# Fitting a nanobody to the mixed surface of an ArsR regulator

A protein surface that mixes oily, polar and charged groups poses an awkward problem. Covering the oily parts is usually favorable, but every polar group buried along with them loses its water and needs a new partner. The target here, an ArsR family transcriptional regulator from Hyphomicrobiales, presented such a mixture across a loop and the neighboring strands and helices.

Target sequence: MSSLTEDFAKDRRLVILRLLSEVPATNYSLSASMLTKAVSRMRHAVYDDTIAADIVMLEQHGLVRREEEPHNGKTLVFATLTRLGLDVANGRPHPIVDQPSPKF

Starting nanobody: EVQLLESGGGEVQPGGSLRLSCAASGFTLSDYNISWYRQAPGKQREWVSIINPELPDSYAESVKGRFTISRDNAKNTLYLQMSSLRAEDTAVYYCARGSRRASNMLEERLKYWGQGTLVTVKP

Co-folded model of the target and the binder:
Amino acid sequence: MSSLTEDFAKDRRLVILRLLSEVPATNYSLSASMLTKAVSRMRHAVYDDTIAADIVMLEQHGLVRREEEPHNGKTLVFATLTRLGLDVANGRPHPIVDQPSPKF
Amino acid sequence: EVQLLESGGGEVQPGGSLRLSCAASGFTLSDYNISWYRQAPGKQREWVSIINPELPDSYAESVKGRFTISRDNAKNTLYLQMSSLRAEDTAVYYCARGSRRASNMLEERLKYWGQGTLVTVKP
């Protein structure tokens, strides 16, 4: 049970890193709300606080940088890929992230 | 005070080359992600390329293989080497920087823009 829950979390964190790796035009950066929407379309029901916790975990392990920016009277949270985060998105093993599967 | 100044634009024949420069002052260029954008008359501004401190340089598909972004840290200057130029590359080219290191580079969040340099590729 805890192993399966952890596997889902590791997979979700891989999805986050891969989504970030696909947006070089925004400096490999997306808001927490955009990440929640994108992950929800690819996975079953994911909430804002789940993604927010993932971003904190990824930051603590140096895989993203977490930034807050004011926008229209509220604070947006952004995650930006680091070099280590890019390497992990591309297949480097990491304890809190699932490994990418070959597509074959 | 953060300032960006583009130069090196001009007229060129199809297939020709130009090197654009973006001189930065008020900050250390190598500490930030910096983008090139371009805007053709009557069109929306489009992203061209980005250079950043840690991550690979990247390019829009329309310029990949023809344009190369680079920098000279001693001169605090960013470059865009353009080759194999085409009529669709005619535009005003801008360099732009966000407000903080590693900040989101969504166009509406880019705080510092140069005034632009015009590149014209003759038909």
């Amino acid at each position: 049970m805890s192993s399966l829950t952890e596997d889902f979390a590791k997979d979700r964190r891989l999805v986050i890193l891969r989504l970030l790796s696909e947006v070089p035009a925004t400096n490999y950066s997306l808001s927490a709300s955009m990440l929640t929407k994108a992950v929800s379309r690819m996975r079953h029901a994911v909430y804002d606080d789940t993604i927010a916790a993932d971003i904190v975990m990824l930051e603590q392990h140096g895989l993203v940088r977490r930034e807050e920016e004011p926008h229209n009277g509220k604070t947006l949270v952004f995650a930006t890929l680091t070099r280590l985060g890019l390497d992990v998105a591309n297949g480097r093993p990491h304890p809190i992230v699932d490994q990418p599967s070959p597509k074959f | 005070e953060v300032q960006l100044l583009e130069s090196g634009g001009g007229e060129v024949q199809p297939g020709g080359s130009l090197r654009l420069s973006c001189a930065a002052s008020g900050f250390t260029l190598s500490d930030y992600n910096i983008s090139w954008y371009r805007q053709a008359p009557g069109k929306q501004r489009e992203w061209v390329s980005i250079i950043n401190p840690e991550l690979p340089d990247s390019y829009a598909e329309s310029v990949k293989g023809r344009f190369t972004i680079s920098r000279d840290n001693a001169k605090n200057t960013l470059y865009l080497q353009m080759s194999s130029l085409r009529a669709e590359d005619t535009a005003v080219y801008y360099c732009a920087r966000g407000s903080r290191r590693a900040s989101n580079m969504l166009e509406e969040r880019l705080k510092y823009w140069g005034q632009g340099t015009l590149v014209t590729v003759k038909p």

Structures and outcomes alike were computed, with no assay behind any verdict. Each trial changed the incumbent, the best design so far, and was judged against it. Numbering runs sequentially along each chain and follows no antibody scheme.

## Trial 1: Asn33Thr

The change Asn33Thr was made in the binder's CDR1, and predicted binding improved. Asparagine had rested against Asn27 in the target's loop. Threonine kept that contact and added a hydrogen bond, while binder Asn52 also bonded to Asn27. Better pairing of the target's amide probably helped, and this variant became the incumbent.

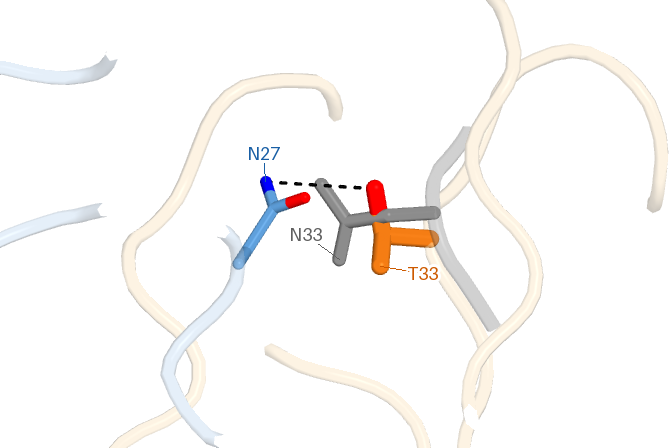
Asn33Thr beside target Asn27, with the old side chain gray, the new one orange and the target blue. These views use one predicted model apiece and draw its polar contacts as dashes; the text follows the consensus of the predictions, so the two can differ.

## Trial 2: Ile50Met, Leu55Arg and Ala102Lys

The predicted outcome of Ile50Met, Leu55Arg and Ala102Lys was a large loss of engagement. In CDR2, Ile50 had lain against target Pro24 and Asn27, and Leu55 against Tyr28, Arg83 and Leu86. In CDR3, Ala102 had grazed target Arg65, Glu67 and Thr80. The variant could not be placed reliably. New positive charges near target arginines may have hurt, but no single change could be blamed.

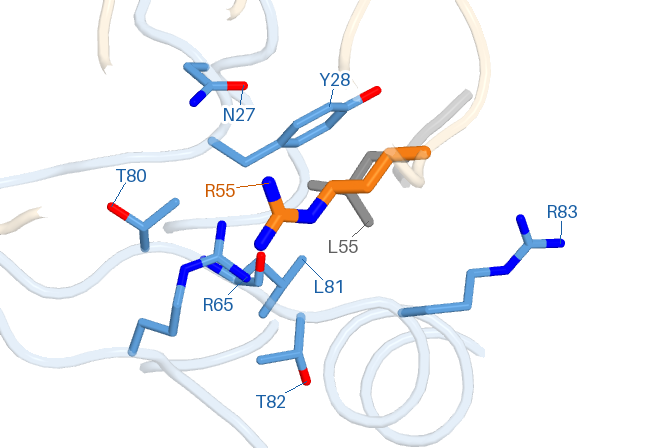
Leu55Arg, laid onto the earlier pose, near target residues including Tyr28, Arg65 and Arg83.

## Trial 3: Leu55Gln

Taken alone, Leu55Gln was predicted to bind far less tightly than the incumbent. No dependable pose emerged. Glutamine is close to leucine in size but polar, which suggested that the patch around target Tyr28 and Leu86 preferred a hydrocarbon partner.

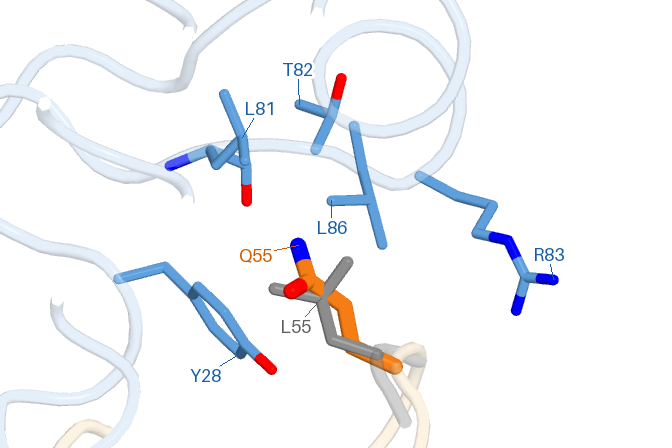
Leu55Gln, laid onto the earlier pose, with target Tyr28, Leu81, Thr82, Arg83 and Leu86.

## Trial 4: Thr33Leu

The Thr33Leu variant looked like a much worse binder in the prediction. Its position on the target was uncertain. Leucine is bulkier than threonine and has no hydroxyl to offer target Asn27, and either difference could have mattered.

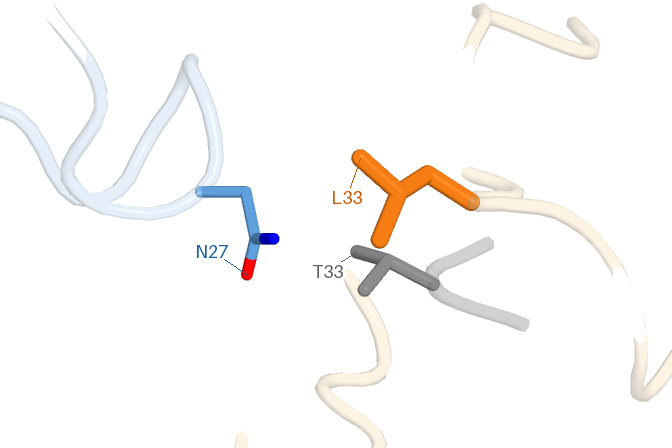
Thr33Leu with target Asn27.

## Trial 5: Thr33Gln, Ile50Leu and Ala102Arg

With Thr33Gln, Ile50Leu and Ala102Arg, modelled binding diminished sharply. Binder Thr33 and Ile50 had both touched target Asn27, so reshaping them may have spoiled that fit, while Arg102 put a charge where alanine had skimmed target Arg65. With no trustworthy pose, these remained guesses.

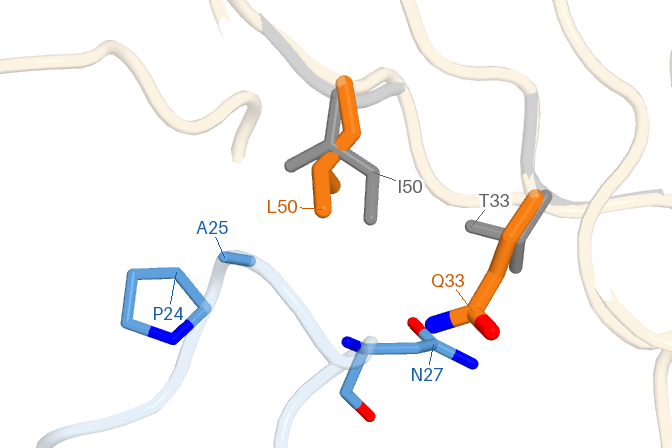
Ile50Leu and Thr33Gln, laid onto the earlier pose, with target Pro24, Ala25 and Asn27.

## Trial 6: Pro56Trp, Ser103Tyr and Leu106His

The binder received Pro56Trp, Ser103Tyr and Leu106His, and predicted binding was essentially unchanged. In CDR2, Trp56 kept proline's contact with target Leu86 and reached Tyr28, Thr82 and Arg83. In CDR3, Tyr103 replaced serine's glancing contacts with a hydrogen bond to target Arg65 and backbone hydrogen bonds to Asn27 and Glu67. His106 added target Ser29 to leucine's contacts with Thr26 and Phe78.

Meanwhile, binder Thr33 lost its bond to target Asn27, and binder Leu55 left Tyr28 and Arg83. Gains and losses may have cancelled, and the incumbent stayed.

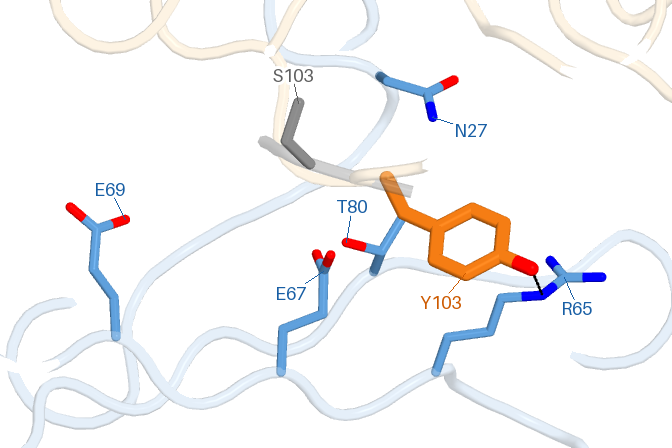
Ser103Tyr with target Asn27, Arg65, Glu67, Glu69 and Thr80.

## Trial 7: Leu55Tyr, Pro56Asp and Ser103Asn

The outcome of Leu55Tyr, Pro56Asp and Ser103Asn was a steep loss in computed engagement. No convincing arrangement was found. Binder Leu55 and Pro56 had both covered target Leu86, where a larger ring and a carboxylate plausibly fitted poorly, although Asn103 could also have contributed.

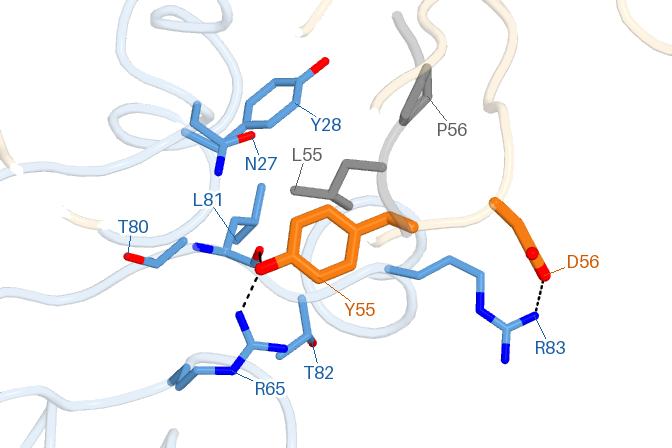
Leu55Tyr and Pro56Asp near target residues including Tyr28, Leu81 and Arg83.

## Trial 8: Ile50Glu

On its own, Ile50Glu was expected to bind far more weakly than the incumbent. Isoleucine had sat against target Pro24 and Asn27, where a carboxylate would probably shed water without finding a countercharge. The pose was too uncertain to check this.

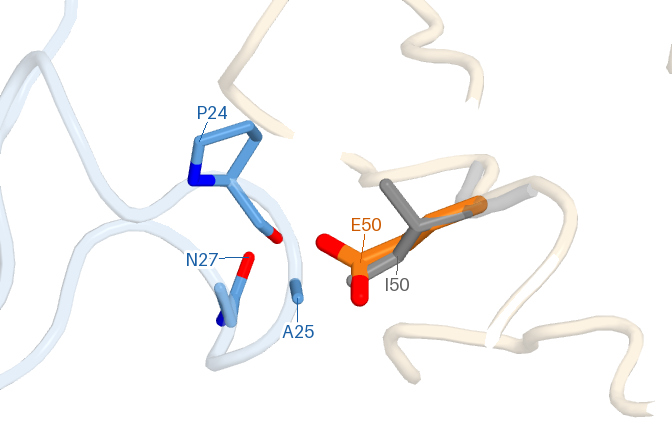
Ile50Glu, laid onto the earlier pose, with target Pro24, Ala25 and Asn27.

## Trial 9: Ser58Gly

The Ser58Gly variant looked like a better binder than the incumbent in the model. Removing this CDR2 side chain left only a faint contact with target Pro24. However, binder Leu55 now reached target Leu81, and binder Pro56 gained a backbone hydrogen bond to Tyr28. Glycine's small size or flexibility may have let its neighbors settle closer. The change was carried forward.

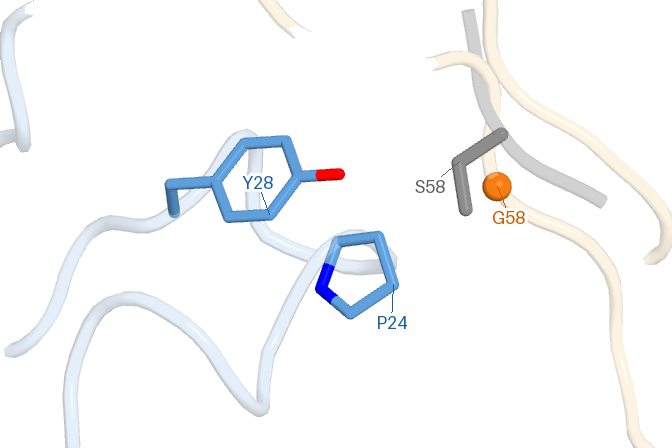
Ser58Gly with target Pro24 and Tyr28.

## Trial 10: Arg101Gln

In the Arg101Gln mutant, predicted binding was preserved. This CDR3 arginine had only brushed target Arg65, and glutamine made no lasting contact, so little seemed to depend on it. The incumbent was retained.

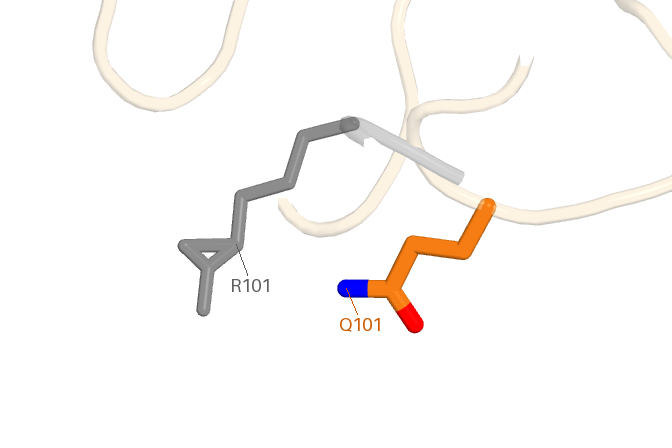
Arg101Gln, with the old binder laid onto the new pose and no target residue close enough to draw.

## Trial 11: Ala102Thr

The change Ala102Thr was made, and computed binding stayed about level. Alanine's marginal contacts with target Arg65 and Thr80 gave way to an equally light one with Glu67. The change was not kept.

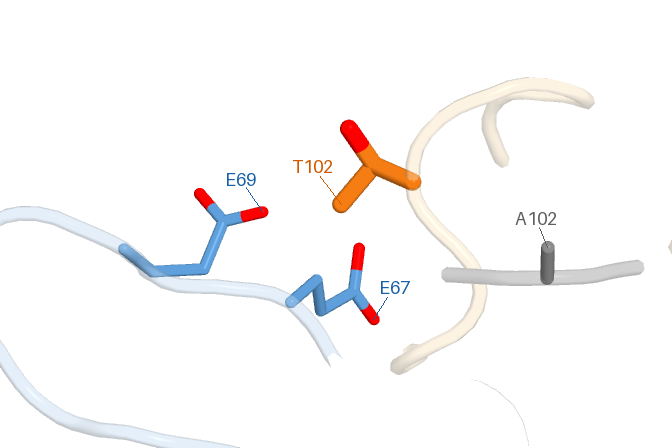
Ala102Thr near target Glu67 and Glu69, with the old binder laid onto the new pose.

## Trial 12: Arg101Gln, Ala102Tyr and Leu106Phe

The predicted outcome of Arg101Gln, Ala102Tyr and Leu106Phe was improved engagement. Binder Gln101 again had no steady partner, but Tyr102 leaned on target Arg65, which alanine had hardly reached. Phe106 kept leucine's contacts with target Thr26 and Phe78 and extended to Ser29, Leu30 and Met34.

Since Arg101Gln alone had been neutral, the aromatic rings were the likelier cause, though neither was tested separately. All three changes entered the incumbent.

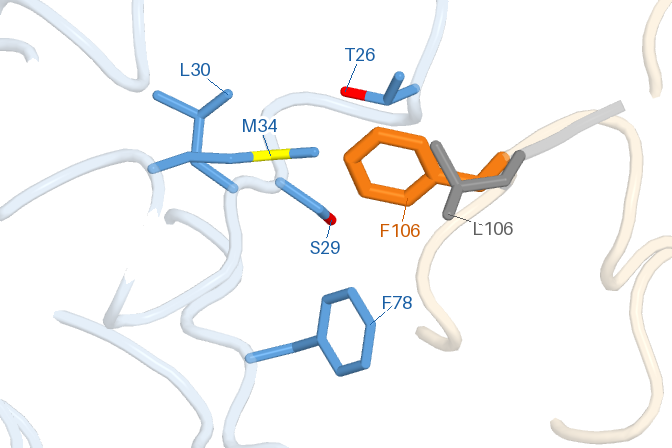
Leu106Phe with target Thr26, Ser29, Leu30, Met34 and Phe78.

## Trial 13: Ile50Trp, Leu55Gly and Asn104Tyr

Taken together, Ile50Trp, Leu55Gly and Asn104Tyr were predicted to loosen binding greatly. The complex could not be modelled with confidence. Tryptophan may have crowded target Pro24 and Asn27, glycine removed the side chain covering the Tyr28 patch, and tyrosine replaced a CDR3 asparagine that had hydrogen-bonded to target Glu67. Any of these could have been responsible.

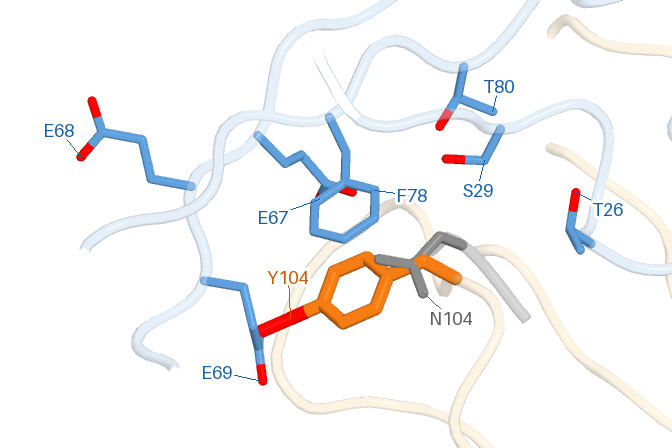
Asn104Tyr near target residues including Ser29, Glu67, Glu69 and Phe78.

## Trial 14: Thr33Asp

The Thr33Asp variant looked far weaker than the incumbent in predicted binding. It had no reliable pose. Aspartate is small and polar, but it is charged and normally cannot donate a side-chain hydrogen bond. Target Asn27 thus seemed to prefer a compact, neutral partner.

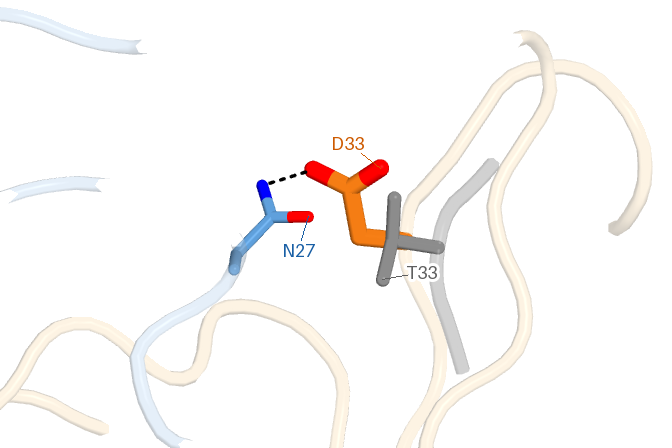
Thr33Asp with target Asn27.

## Trial 15: Met105Arg

In the Met105Arg mutant, computed binding diminished greatly. This CDR3 methionine had nestled against target Thr26 and Asn27, with a backbone-to-backbone hydrogen bond to Thr26. Arginine instead formed a salt bridge with target Glu67. Binder Thr33 lost its bond to Asn27, Ile50 lost contact with that same residue, and binder Glu54 lost its salt bridge to target Arg65. New hydrogen bonds from binder Ser103 and Asn104 apparently could not compensate for releasing the loop.

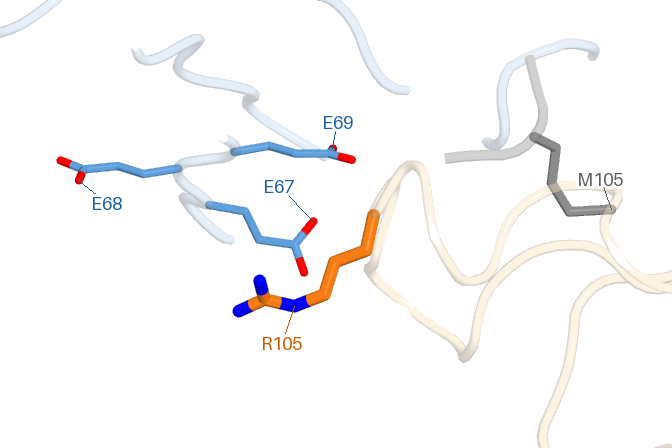
Met105Arg near target Glu67, Glu68 and Glu69, with the old binder laid onto the new pose.

## Trial 16: Phe106Asn

The change Phe106Asn was made, with little effect on predicted binding. The ring's broad contacts shrank to light touches on target Thr26 and Phe78. Binder Asn104 gave up a hydrogen bond to target Glu67 and bonded to Ser29, which may have compensated. The incumbent kept Phe106, although a ring did not appear essential there.

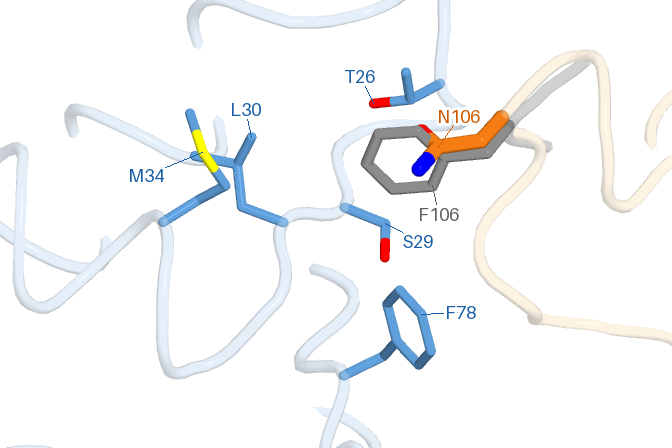
Phe106Asn with target Thr26, Ser29, Leu30, Met34 and Phe78.

## Trial 17: Pro56Thr

The outcome of Pro56Thr was a large loss in modelled engagement. Threonine kept the backbone hydrogen bond to target Tyr28 but no longer touched Leu86. Binder Leu55 also left target Leu81. Target Glu67 gained a backbone bond with binder Ser103, but lost one with Asn104 and its salt bridge with Arg100. Tryptophan, tolerated at position 56 alongside other changes, had covered Leu86, so that coverage may have mattered more than proline's rigidity.

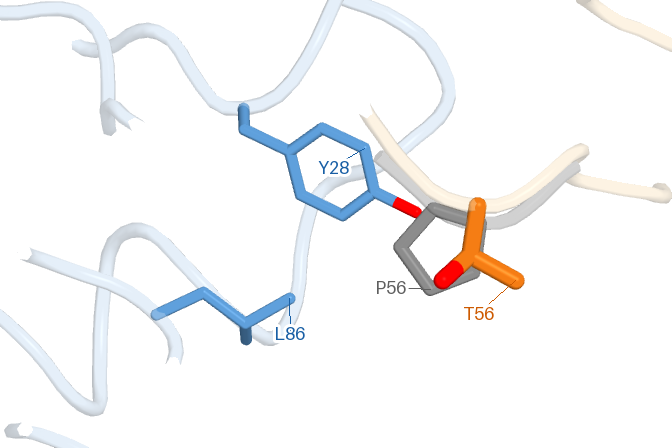
Pro56Thr with target Tyr28 and Leu86.

## The best design

The variant from trial 12 ranked highest, carrying Asn33Thr, Ser58Gly, Arg101Gln, Ala102Tyr and Leu106Phe. Its predicted binding was far better than that of the starting nanobody, and its interface was modelled with moderate confidence.

Final sequence: EVQLLESGGGEVQPGGSLRLSCAASGFTLSDYTISWYRQAPGKQREWVSIINPELPDGYAESVKGRFTISRDNAKNTLYLQMSSLRAEDTAVYYCARGSRQYSNMFEERLKYWGQGTLVTVKP

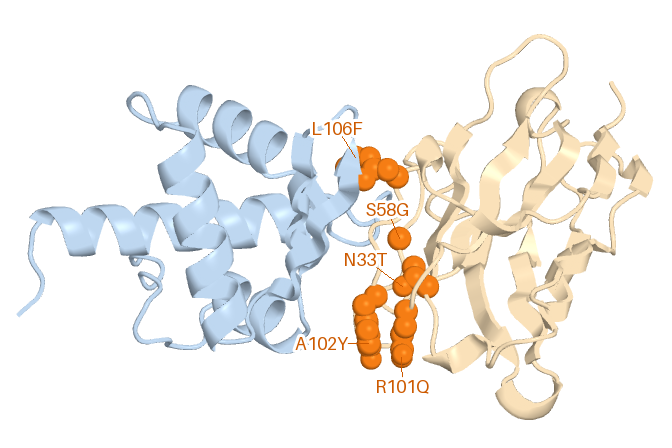
The final complex, with the target pale blue, the binder pale orange and side chains that differ from the start as orange spheres.

## What this target wants

The predictions favored a close fit around the target's loop from Pro24 to Tyr28. On the binder, that meant small, neutral Thr33 and Asn52 hydrogen-bonding to target Asn27, with hydrophobic Ile50 and Met105 beside them. Binder Leu55 and Pro56 supplied nonpolar cover around target Leu86, and glycine was preferred to serine at position 58.

Parts of CDR3 were more forgiving. Tyr102 and Phe106 were favored in combination, yet positions 101, 102 and 106 each tolerated alternatives. Binder Glu54, Arg100 and Arg109 formed salt bridges with target Arg65, Glu67 and Glu69 respectively, though their value was never tested directly.

The predictions argued against the charged side chains tried at binder positions 33, 50 and 105, against leucine at 33, and against polar replacements at 55 and 56. Extra contacts brought no predicted gain when they came at the expense of the grip on the target's loop.